# Reading a nanobody's interface, one edit at a time

What is the target? It is a putative signaling protein from unclassified Clostridia, and the sequence shown may be just one domain of it.

Target sequence: MGLLSNLERGLENYIEGIFKNRAKASKKKRSPKKESDFQIPKLVVIAGPHRGETFFLKEGETFIGRIEGAPQEHYIILKDNSVSRRHAKVQFSGGKVSIHDLGSTNGVYINGHRIKSKILEPKDIISLGRTVLIFEVE

What is the binder? It is a nanobody of 118 residues, a single antibody domain that reaches its target mainly through three loops, CDR1 to CDR3. Its residues, like the target's, are numbered sequentially along the chain shown.

Starting design: EVQLVESGGGLVQAGGSLRLSCAASGSISSDNVQRWYRQAPGKQRELVASITSSGSTRYVDSVKGRFTISRDNAENTLYLQMNSLKPEDTAVYYCWDVDYNSGSKAYWGQGTQVTVSS

Backbone model:
Amino acid sequence: MGLLSNLERGLENYIEGIFKNRAKASKKKRSPKKESDFQIPKLVVIAGPHRGETFFLKEGETFIGRIEGAPQEHYIILKDNSVSRRHAKVQFSGGKVSIHDLGSTNGVYINGHRIKSKILEPKDIISLGRTVLIFEVE
Amino acid sequence: EVQLVESGGGLVQAGGSLRLSCAASGSISSDNVQRWYRQAPGKQRELVASITSSGSTRYVDSVKGRFTISRDNAENTLYLQMNSLKPEDTAVYYCWDVDYNSGSKAYWGQGTQVTVSS
Repeated sequence: MGLLSNLERGLENYIEGIFKNRAKASKKKRSPKKESDFQIPKLVVIAGPHRGETFFLKEGETFIGRIEGAPQEHYIILKDNSVSRRHAKVQFSGGKVSIHDLGSTNGVYINGHRIKSKILEPKDIISLGRTVLIFEVE
Repeated sequence: EVQLVESGGGLVQAGGSLRLSCAASGSISSDNVQRWYRQAPGKQRELVASITSSGSTRYVDSVKGRFTISRDNAENTLYLQMNSLKPEDTAVYYCWDVDYNSGSKAYWGQGTQVTVSS
């Protein structure tokens, strides 16, 4: 509880700063570019042990957690003790990307709100333990 | 670990053609997306073309009908055939590969210069 409280407080302050910066950036009016037809959904890590890394999502399922998946599974490994072994699943189908909590200890948070599942929107901020990611489409 | 090396760049007259190659070291995943990007001096890197492991291709509007992306799985090589070149195509061209079987991370080549003179 104490360790989680400190982690949550630090993440909350960091997330608040991102929301303020995100709100500032979103005031810029930009039409979708025609290059958007090339976009591959991705998760960009902005906090935690993997900060700076980018993970590209494939059509189908991608598992996210501290350990490898089965050989036929597509998975993202986060070497972060606050991330469960099998923490979340991302499903990319029909142009939609959703994230699902797989019974993780610390939960899945989207824009500061704990969820069981949610369809992701570009710029959504995802917290898995102390790892924070932004969902983007490239 | 994959290393990507581009080749085939050079100086060419407007209206001419070049074929870029991107050779990958190590095993190429059967499950990847490959792209060509370009960056002109003082500009941001921009996407040019994309191809999936299933052979599906896409192009930005400015190169459609002129450029063709292709791959040779037996030789682990990505190609960009560039025809009807224009001075605005002058840039460093980079290959890019995301390997979904190896952590879903992207790899960049070091780039090859293409210069199109008027």

Where do they meet? The site is a patch of target strands with a short helical stretch beside it. Phe38, Ile40, Phe55, Phe56 and Leu57 give it a greasy character. Around them lie acidic residues (Glu35, Asp37, Glu53, Glu138), the basic Lys58, and His74.

How firm is the evidence? Structures and rankings alike are computed, and no experiment stands behind them. Each candidate is compared with the template, the best design so far, which at first is the starting design.

## 1. What does Y100D do to a CDR3 aromatic?

In the template, the binder's Tyr100 lies against the target's Phe56, Leu57 and Lys58. Does an acid serve as well there? The candidate ranks far worse, so the template stays. Asp100 has no reliably modelled position. The likely reason is the loss of a broad aromatic ring from a greasy surface, which a possible attraction to Lys58 does not make up for.

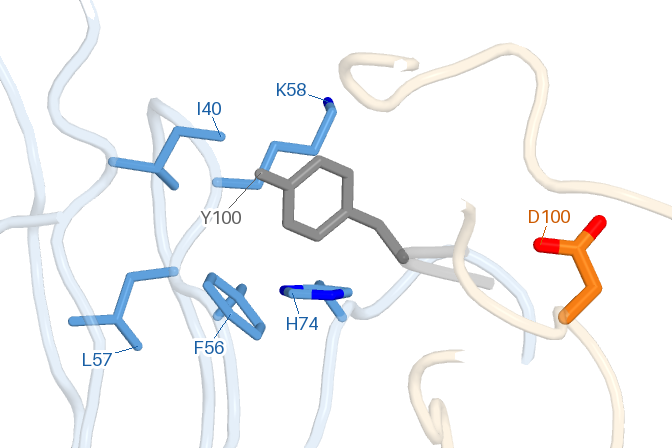
Y100D laid onto the earlier design's pose, with the old side chain gray, the new one orange and target residues including Phe56, Leu57 and Lys58 blue. These views use one predicted model apiece and draw its polar contacts as dashes; the text counts only contacts that most of the models share.

## 2. Can CDR3 hold a larger ring through V98W?

The binder's Val98 sits against the target's Phe56. Tryptophan is also hydrophobic, but much bigger. This edit is predicted to weaken binding by a large margin, and the template is unchanged. The model does not place Trp98 with confidence, so its contacts cannot be read. Sheer size is the plausible problem, since the greasy character is kept.

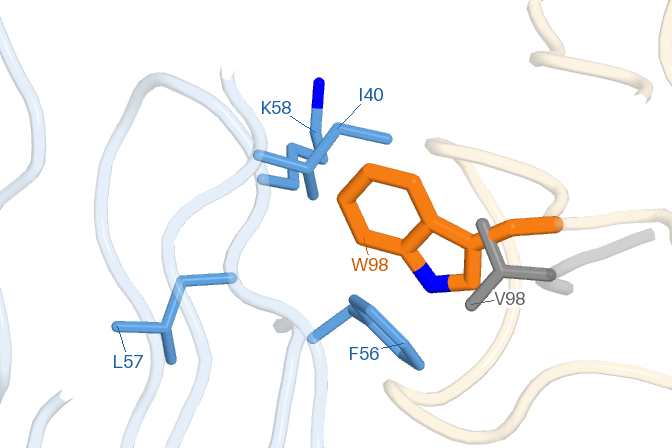
V98W, with the target's Ile40, Phe56, Leu57 and Lys58.

## 3. Is a small polar residue enough in CDR1, as in R35T?

The binder's Arg35 hydrogen-bonds to the backbone of the target's Phe38 and rests against Ile40. Threonine is polar too, but shorter and uncharged. The candidate ranks worse and is set aside. Its new side chain has no dependable pose. Perhaps threonine is too short to replace what arginine does here.

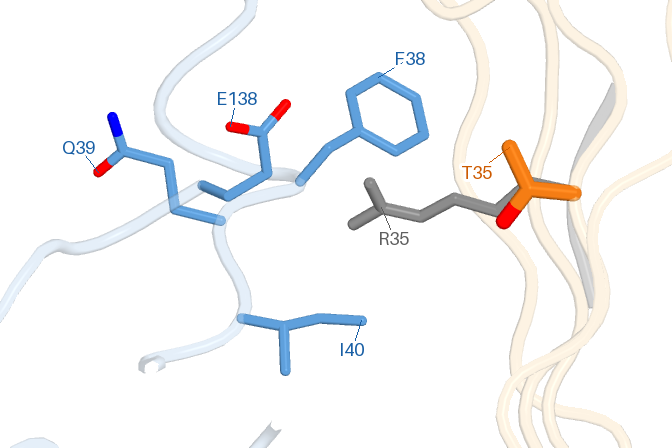
R35T laid onto the earlier design's pose, with the target's Phe38, Gln39, Ile40 and Glu138.

## 4. What if that side chain is removed altogether, with R35G?

The same arginine, with the same contacts to Phe38 and Ile40, now gives way to glycine. Again the prediction is weaker binding, and the template holds. Gly35 makes no steady contact with the target, and the pose shifts: the binder's Tyr37 now meets the target's Phe56, while Tyr100 leaves it. Losing arginine's long, charged side chain probably matters, though the shift clouds the comparison.

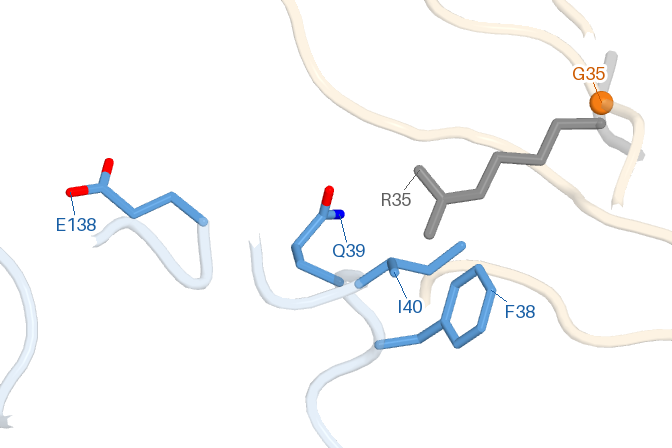
R35G, with the target's Phe38, Gln39, Ile40 and Glu138.

## 5. Does R58K, one positive charge for another, change anything in CDR2?

The binder's Arg58 forms a salt bridge with the target's Asp37, hydrogen-bonds to its backbone and also touches Phe38. Lysine keeps the charge. The candidate ranks about level with the template, which is retained. Lys58 still lies against Asp37 and Phe38, but the salt bridge and hydrogen bond are no longer seen. Those polar contacts may therefore add little to the ranking.

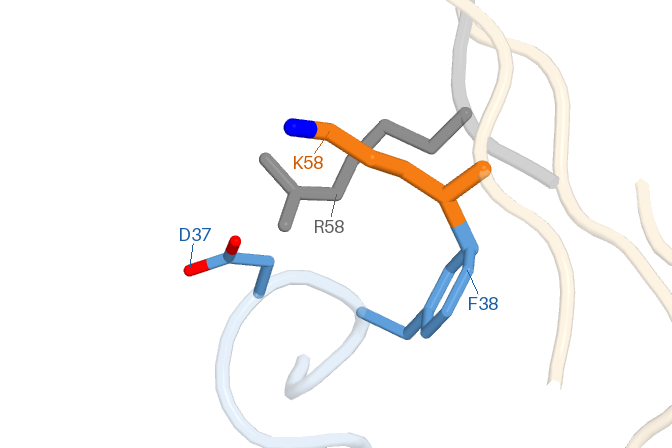
R58K, with the target's Asp37 and Phe38.

## 6. What does S104G change in CDR3?

The backbone of the binder's Ser104 hydrogen-bonds with the backbone of the target's Phe56. Glycine removes the side chain but can keep that link. The candidate ranks better and becomes the new template. The backbone bond is indeed still there, so the listed contacts do not explain the gain. One possibility is that the spot simply favors having no side chain.

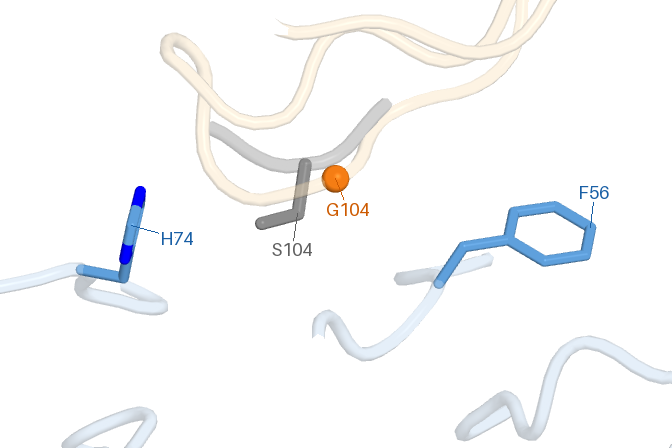
S104G, with the target's Phe56 and His74.

## 7. Can R58F trade charge for an aromatic ring?

In the new template, the binder's Arg58 touches the target's Asp37 and Phe38 and keeps its salt bridge with Asp37. Phenylalanine gives up the charge. The ranking hardly moves, and the template stays. Phe58 lies against the target's Lys34, Glu35 and Phe38 in a shifted pose, while the binder's Leu47 lets go of Phe38. New greasy contact may offset the lost charge pairing.

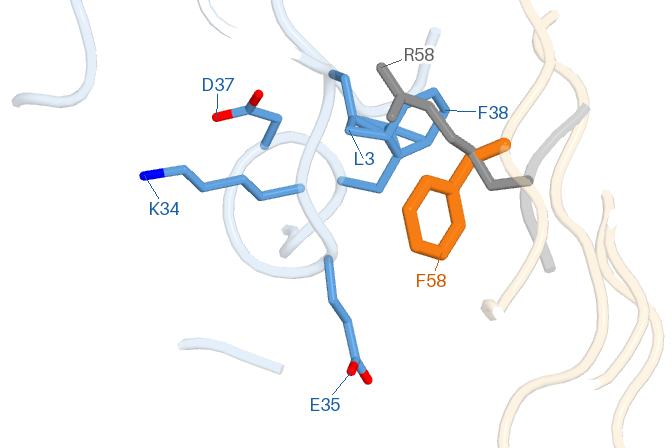
R58F, with target residues including Lys34, Glu35, Asp37 and Phe38.

## 8. Does K105Y suit the edge of CDR3?

The binder's Lys105 pairs its charge with the target's Glu53 and rests on Phe55. Tyrosine could still cover both, but without the charge. The candidate ranks worse and is not carried forward. Tyr105 does touch Glu53 and Phe55, yet the salt bridge is gone, as is the one between the binder's Arg58 and the target's Asp37. Losing a positive charge beside an acid is a reasonable explanation.

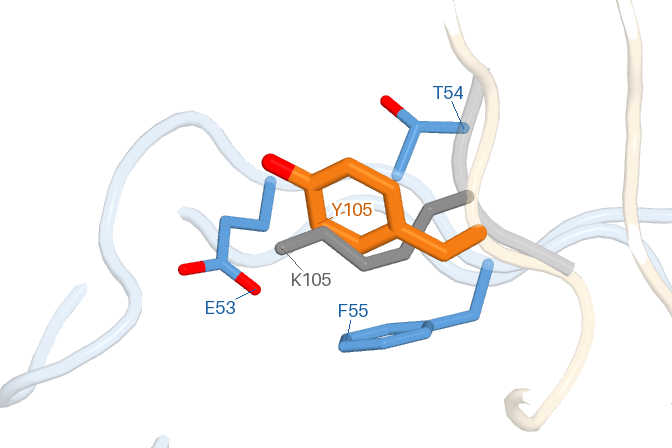
K105Y, with the target's Glu53, Thr54 and Phe55.

## 9. What follows from trimming a CDR3 side chain with N101S?

The binder's Asn101 only grazes the target's His74. Serine is smaller and still polar. The edit is predicted to strengthen binding, and it joins S104G in the template. Ser101 has no lasting contact with the target, so the contacts leave the improvement unexplained.

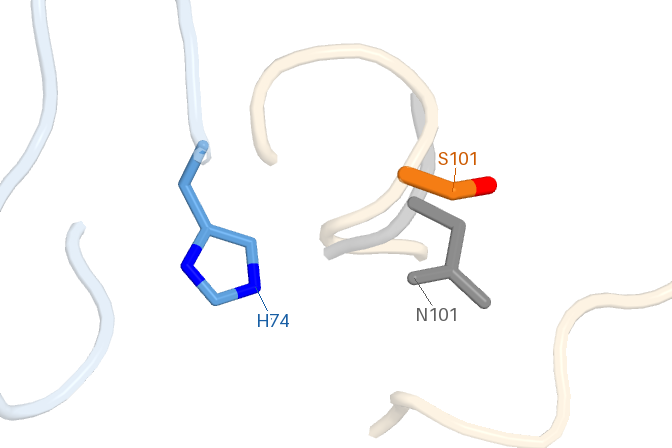
N101S, with the target's His74.

## 10. With glycine now at 104, does G104R add useful contacts?

The binder's Gly104 offers only its backbone hydrogen bond with the target's Phe56. A long arginine could reach further. The candidate ranks far worse, and the template is kept. Yet Arg104 keeps the backbone bond, lies against Phe55 and Phe56, and hydrogen-bonds to His74 and to the backbone of Phe56. Elsewhere, the binder's Asp31 loses its bond to His74 and Lys105 loses touch with Phe55. The bulk of the side chain may cost more than its contacts return.

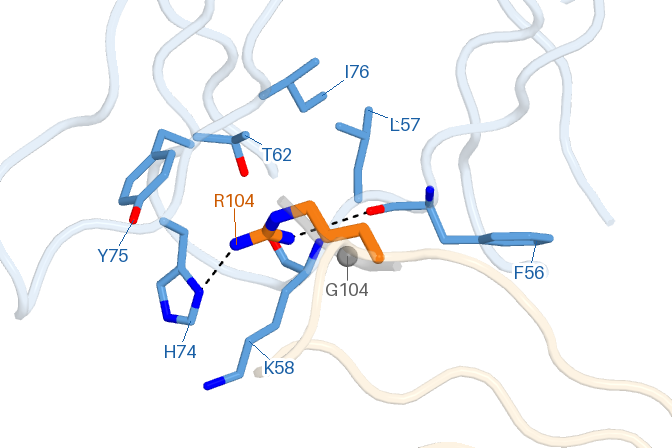
G104R, with target residues including Phe56, His74 and Tyr75.

## 11. Does Y59I matter at the rim of CDR2?

The binder's Tyr59 has only a marginal contact with the target's Phe38. Isoleucine drops the ring and the hydroxyl. The two designs rank about equally, so the template remains. Ile59 has the same slight contact, which fits a position with little role in the interface.

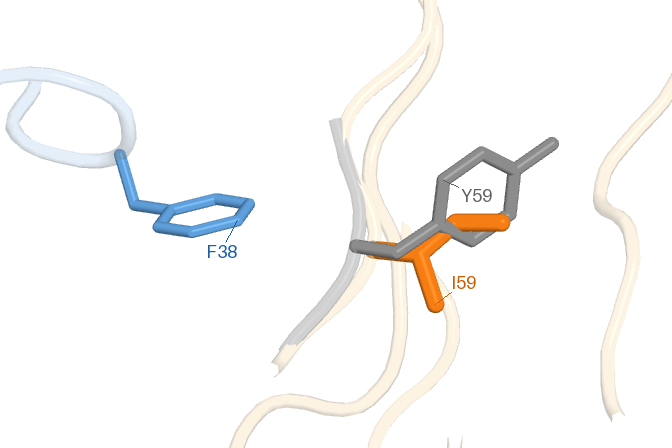
Y59I, with the target's Phe38.

## 12. What happens when G103D puts an acid next to Gly104?

The binder's Gly103 lightly touches the target's Phe55, Phe56, Tyr75 and Ile76. Aspartate brings bulk and negative charge. Predicted binding weakens greatly, and the template stands. Asp103 rests on Phe55, and the binder's Arg35 and Tyr37 even gain polar contacts with the target's Glu138, though Asp31 loses its bond to His74. A charged group among largely greasy neighbors is a likely cost.

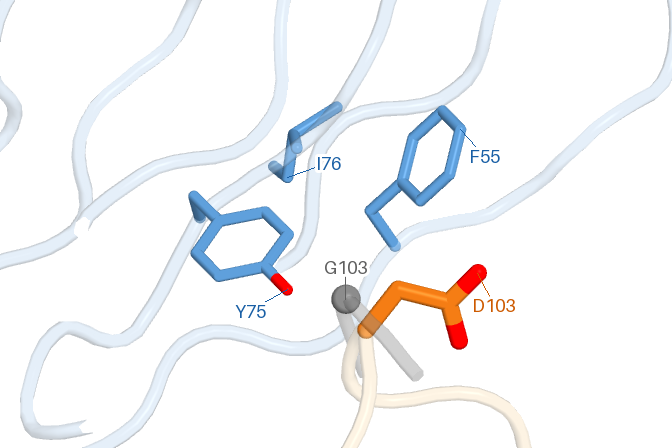
G103D, with the target's Phe55, Tyr75 and Ile76.

## 13. Does CDR3 need its tryptophan, or will W96Q do?

The binder's Trp96 covers the target's Ile40 and Phe56. Glutamine is smaller and polar. The outcome is close to a tie, and the template is retained. Gln96 still touches Phe56 but not Ile40. Around it, Tyr37 gains contacts with the target's Glu138 and Val60 with Phe38, while Arg35 loses its bond to Phe38 and Tyr100 its contacts with Phe56 and Leu57. These gains and losses may roughly cancel.

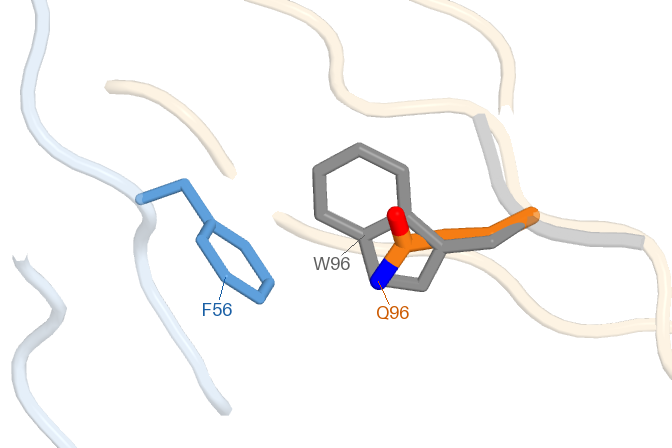
W96Q, with the old binder laid onto the new pose and the target's Phe56.

## 14. Is a polar residue welcome in CDR1, as in V33Q?

The binder's Val33 just reaches the target's Ile40. Glutamine is longer and can hydrogen-bond. The candidate ranks better and is the new template. Gln33 bonds to the backbone of the target's Phe38 and lies against Phe38 and Ile40. Meanwhile Arg35 gains a salt bridge and a backbone hydrogen bond with Glu138, and Thr52 meets Phe38; Asp31 loses its links to Lys58 and His74, and Leu47 its contact with Phe38. The new polar side chain probably helps, but the rearrangement may share in the gain.

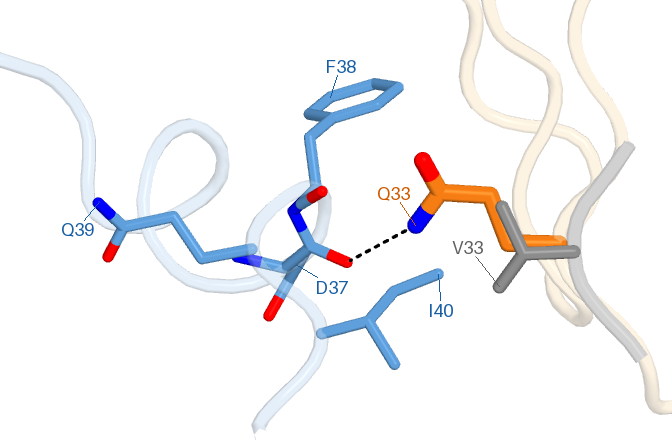
V33Q, with the old binder laid onto the new pose and the target's Asp37, Phe38, Gln39 and Ile40.

## 15. Would an acid fare differently at 104, through G104D?

Gly104 still makes its backbone bond with the target's Phe56. Aspartate is shorter than the arginine tried before and opposite in charge. This candidate also ranks far worse, leaving the template in place. Asp104 keeps the backbone bond, hydrogen-bonds to His74 and touches Phe55 and Phe56. As both charges fare badly despite added contacts, a bulky or charged side chain itself seems unwelcome.

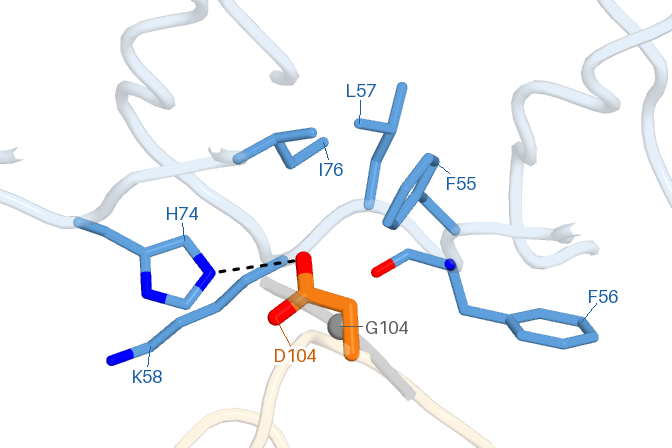
G104D, with target residues including Phe55, Phe56 and His74.

## 16. Can a greasy side chain replace arginine, as in R35I?

In the current template, the binder's Arg35 bonds to the backbones of the target's Phe38 and Glu138, pairs its charge with Glu138 and rests on Ile40. Isoleucine can offer only the greasy part. The candidate ranks far worse and is dropped. Ile35 keeps Ile40 alone; the pose shifts, and Gln33 loses its contacts with Phe38 and Ile40. The missing charge and hydrogen bonds are the probable cause.

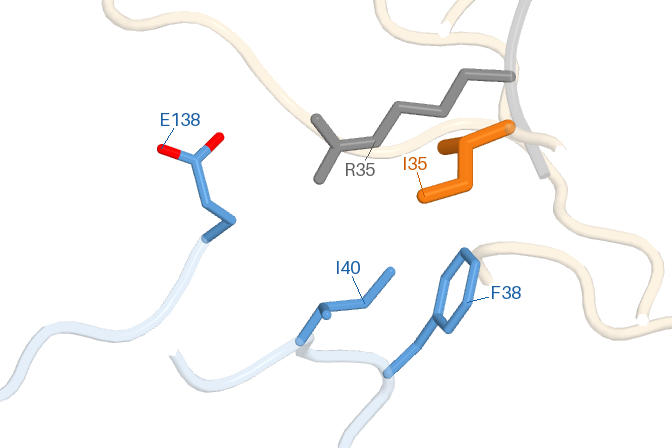
R35I, with the target's Phe38, Ile40 and Glu138.

## 17. Does Q33I show whether position 33 needs polarity?

The binder's Gln33 bonds to the backbone of the target's Phe38 and touches Phe38 and Ile40. Isoleucine is greasy, like the original valine. The edit is predicted to weaken binding, so the template survives. Ile33 touches only Ile40, and Arg35 loses its polar contacts with Glu138, although Asp31 regains its salt bridge with Lys58. Like V33Q, this suggests that a side chain able to hydrogen-bond is favored here.

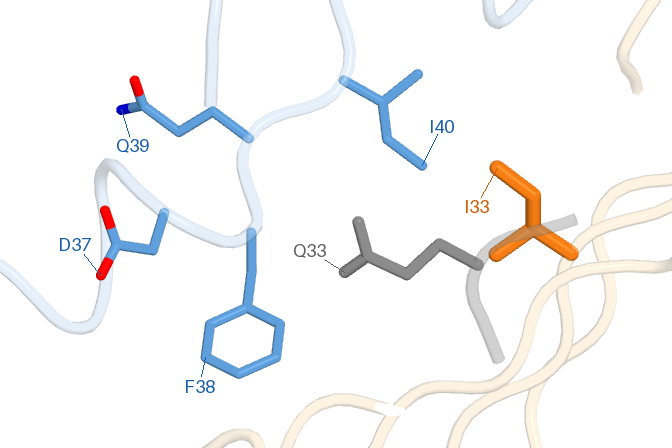
Q33I, with the target's Asp37, Phe38, Gln39 and Ile40.

## Which design comes out on top?

It is the starting design with V33Q + N101S + S104G, and it ranks far better than the start.

Final design: EVQLVESGGGLVQAGGSLRLSCAASGSISSDNQQRWYRQAPGKQRELVASITSSGSTRYVDSVKGRFTISRDNAENTLYLQMNSLKPEDTAVYYCWDVDYSSGGKAYWGQGTQVTVSS

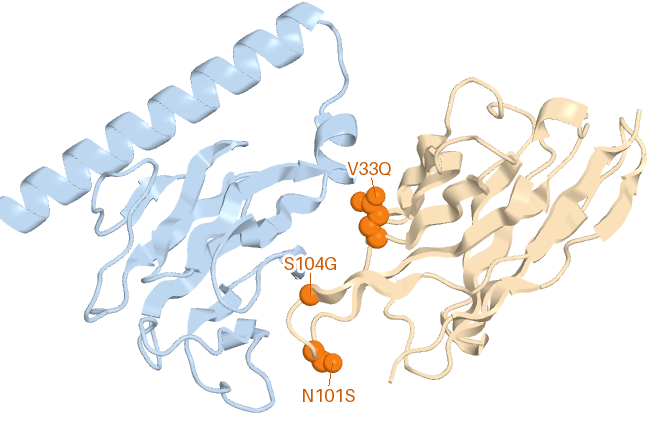
The whole final complex, target pale blue and binder pale orange, with the side chains that differ from the start as orange spheres.

## What does this target want from a binder?

The predictions favor a polar, hydrogen-bonding side chain at 33 and arginine at 35, where threonine, glycine and isoleucine all rank lower. Together these two reach Phe38, Ile40 and Glu138.

In CDR3, they favor an aromatic at 100 over an acid, a modest greasy residue at 98 over tryptophan, and a positive charge at 105 to face Glu53. Position 104 does best as glycine, its backbone bonded to Phe56. Serine ranks lower, and arginine and aspartate far lower. An acid at 103 is also best avoided.

Where is there freedom? Positions 58, 59 and 96 accept the replacements tried with little change. Serine at 101 is favored over asparagine, for reasons the contacts do not show. The broader lesson is that more contacts do not guarantee a better ranking: at 104, side chains that gain them still lose to glycine.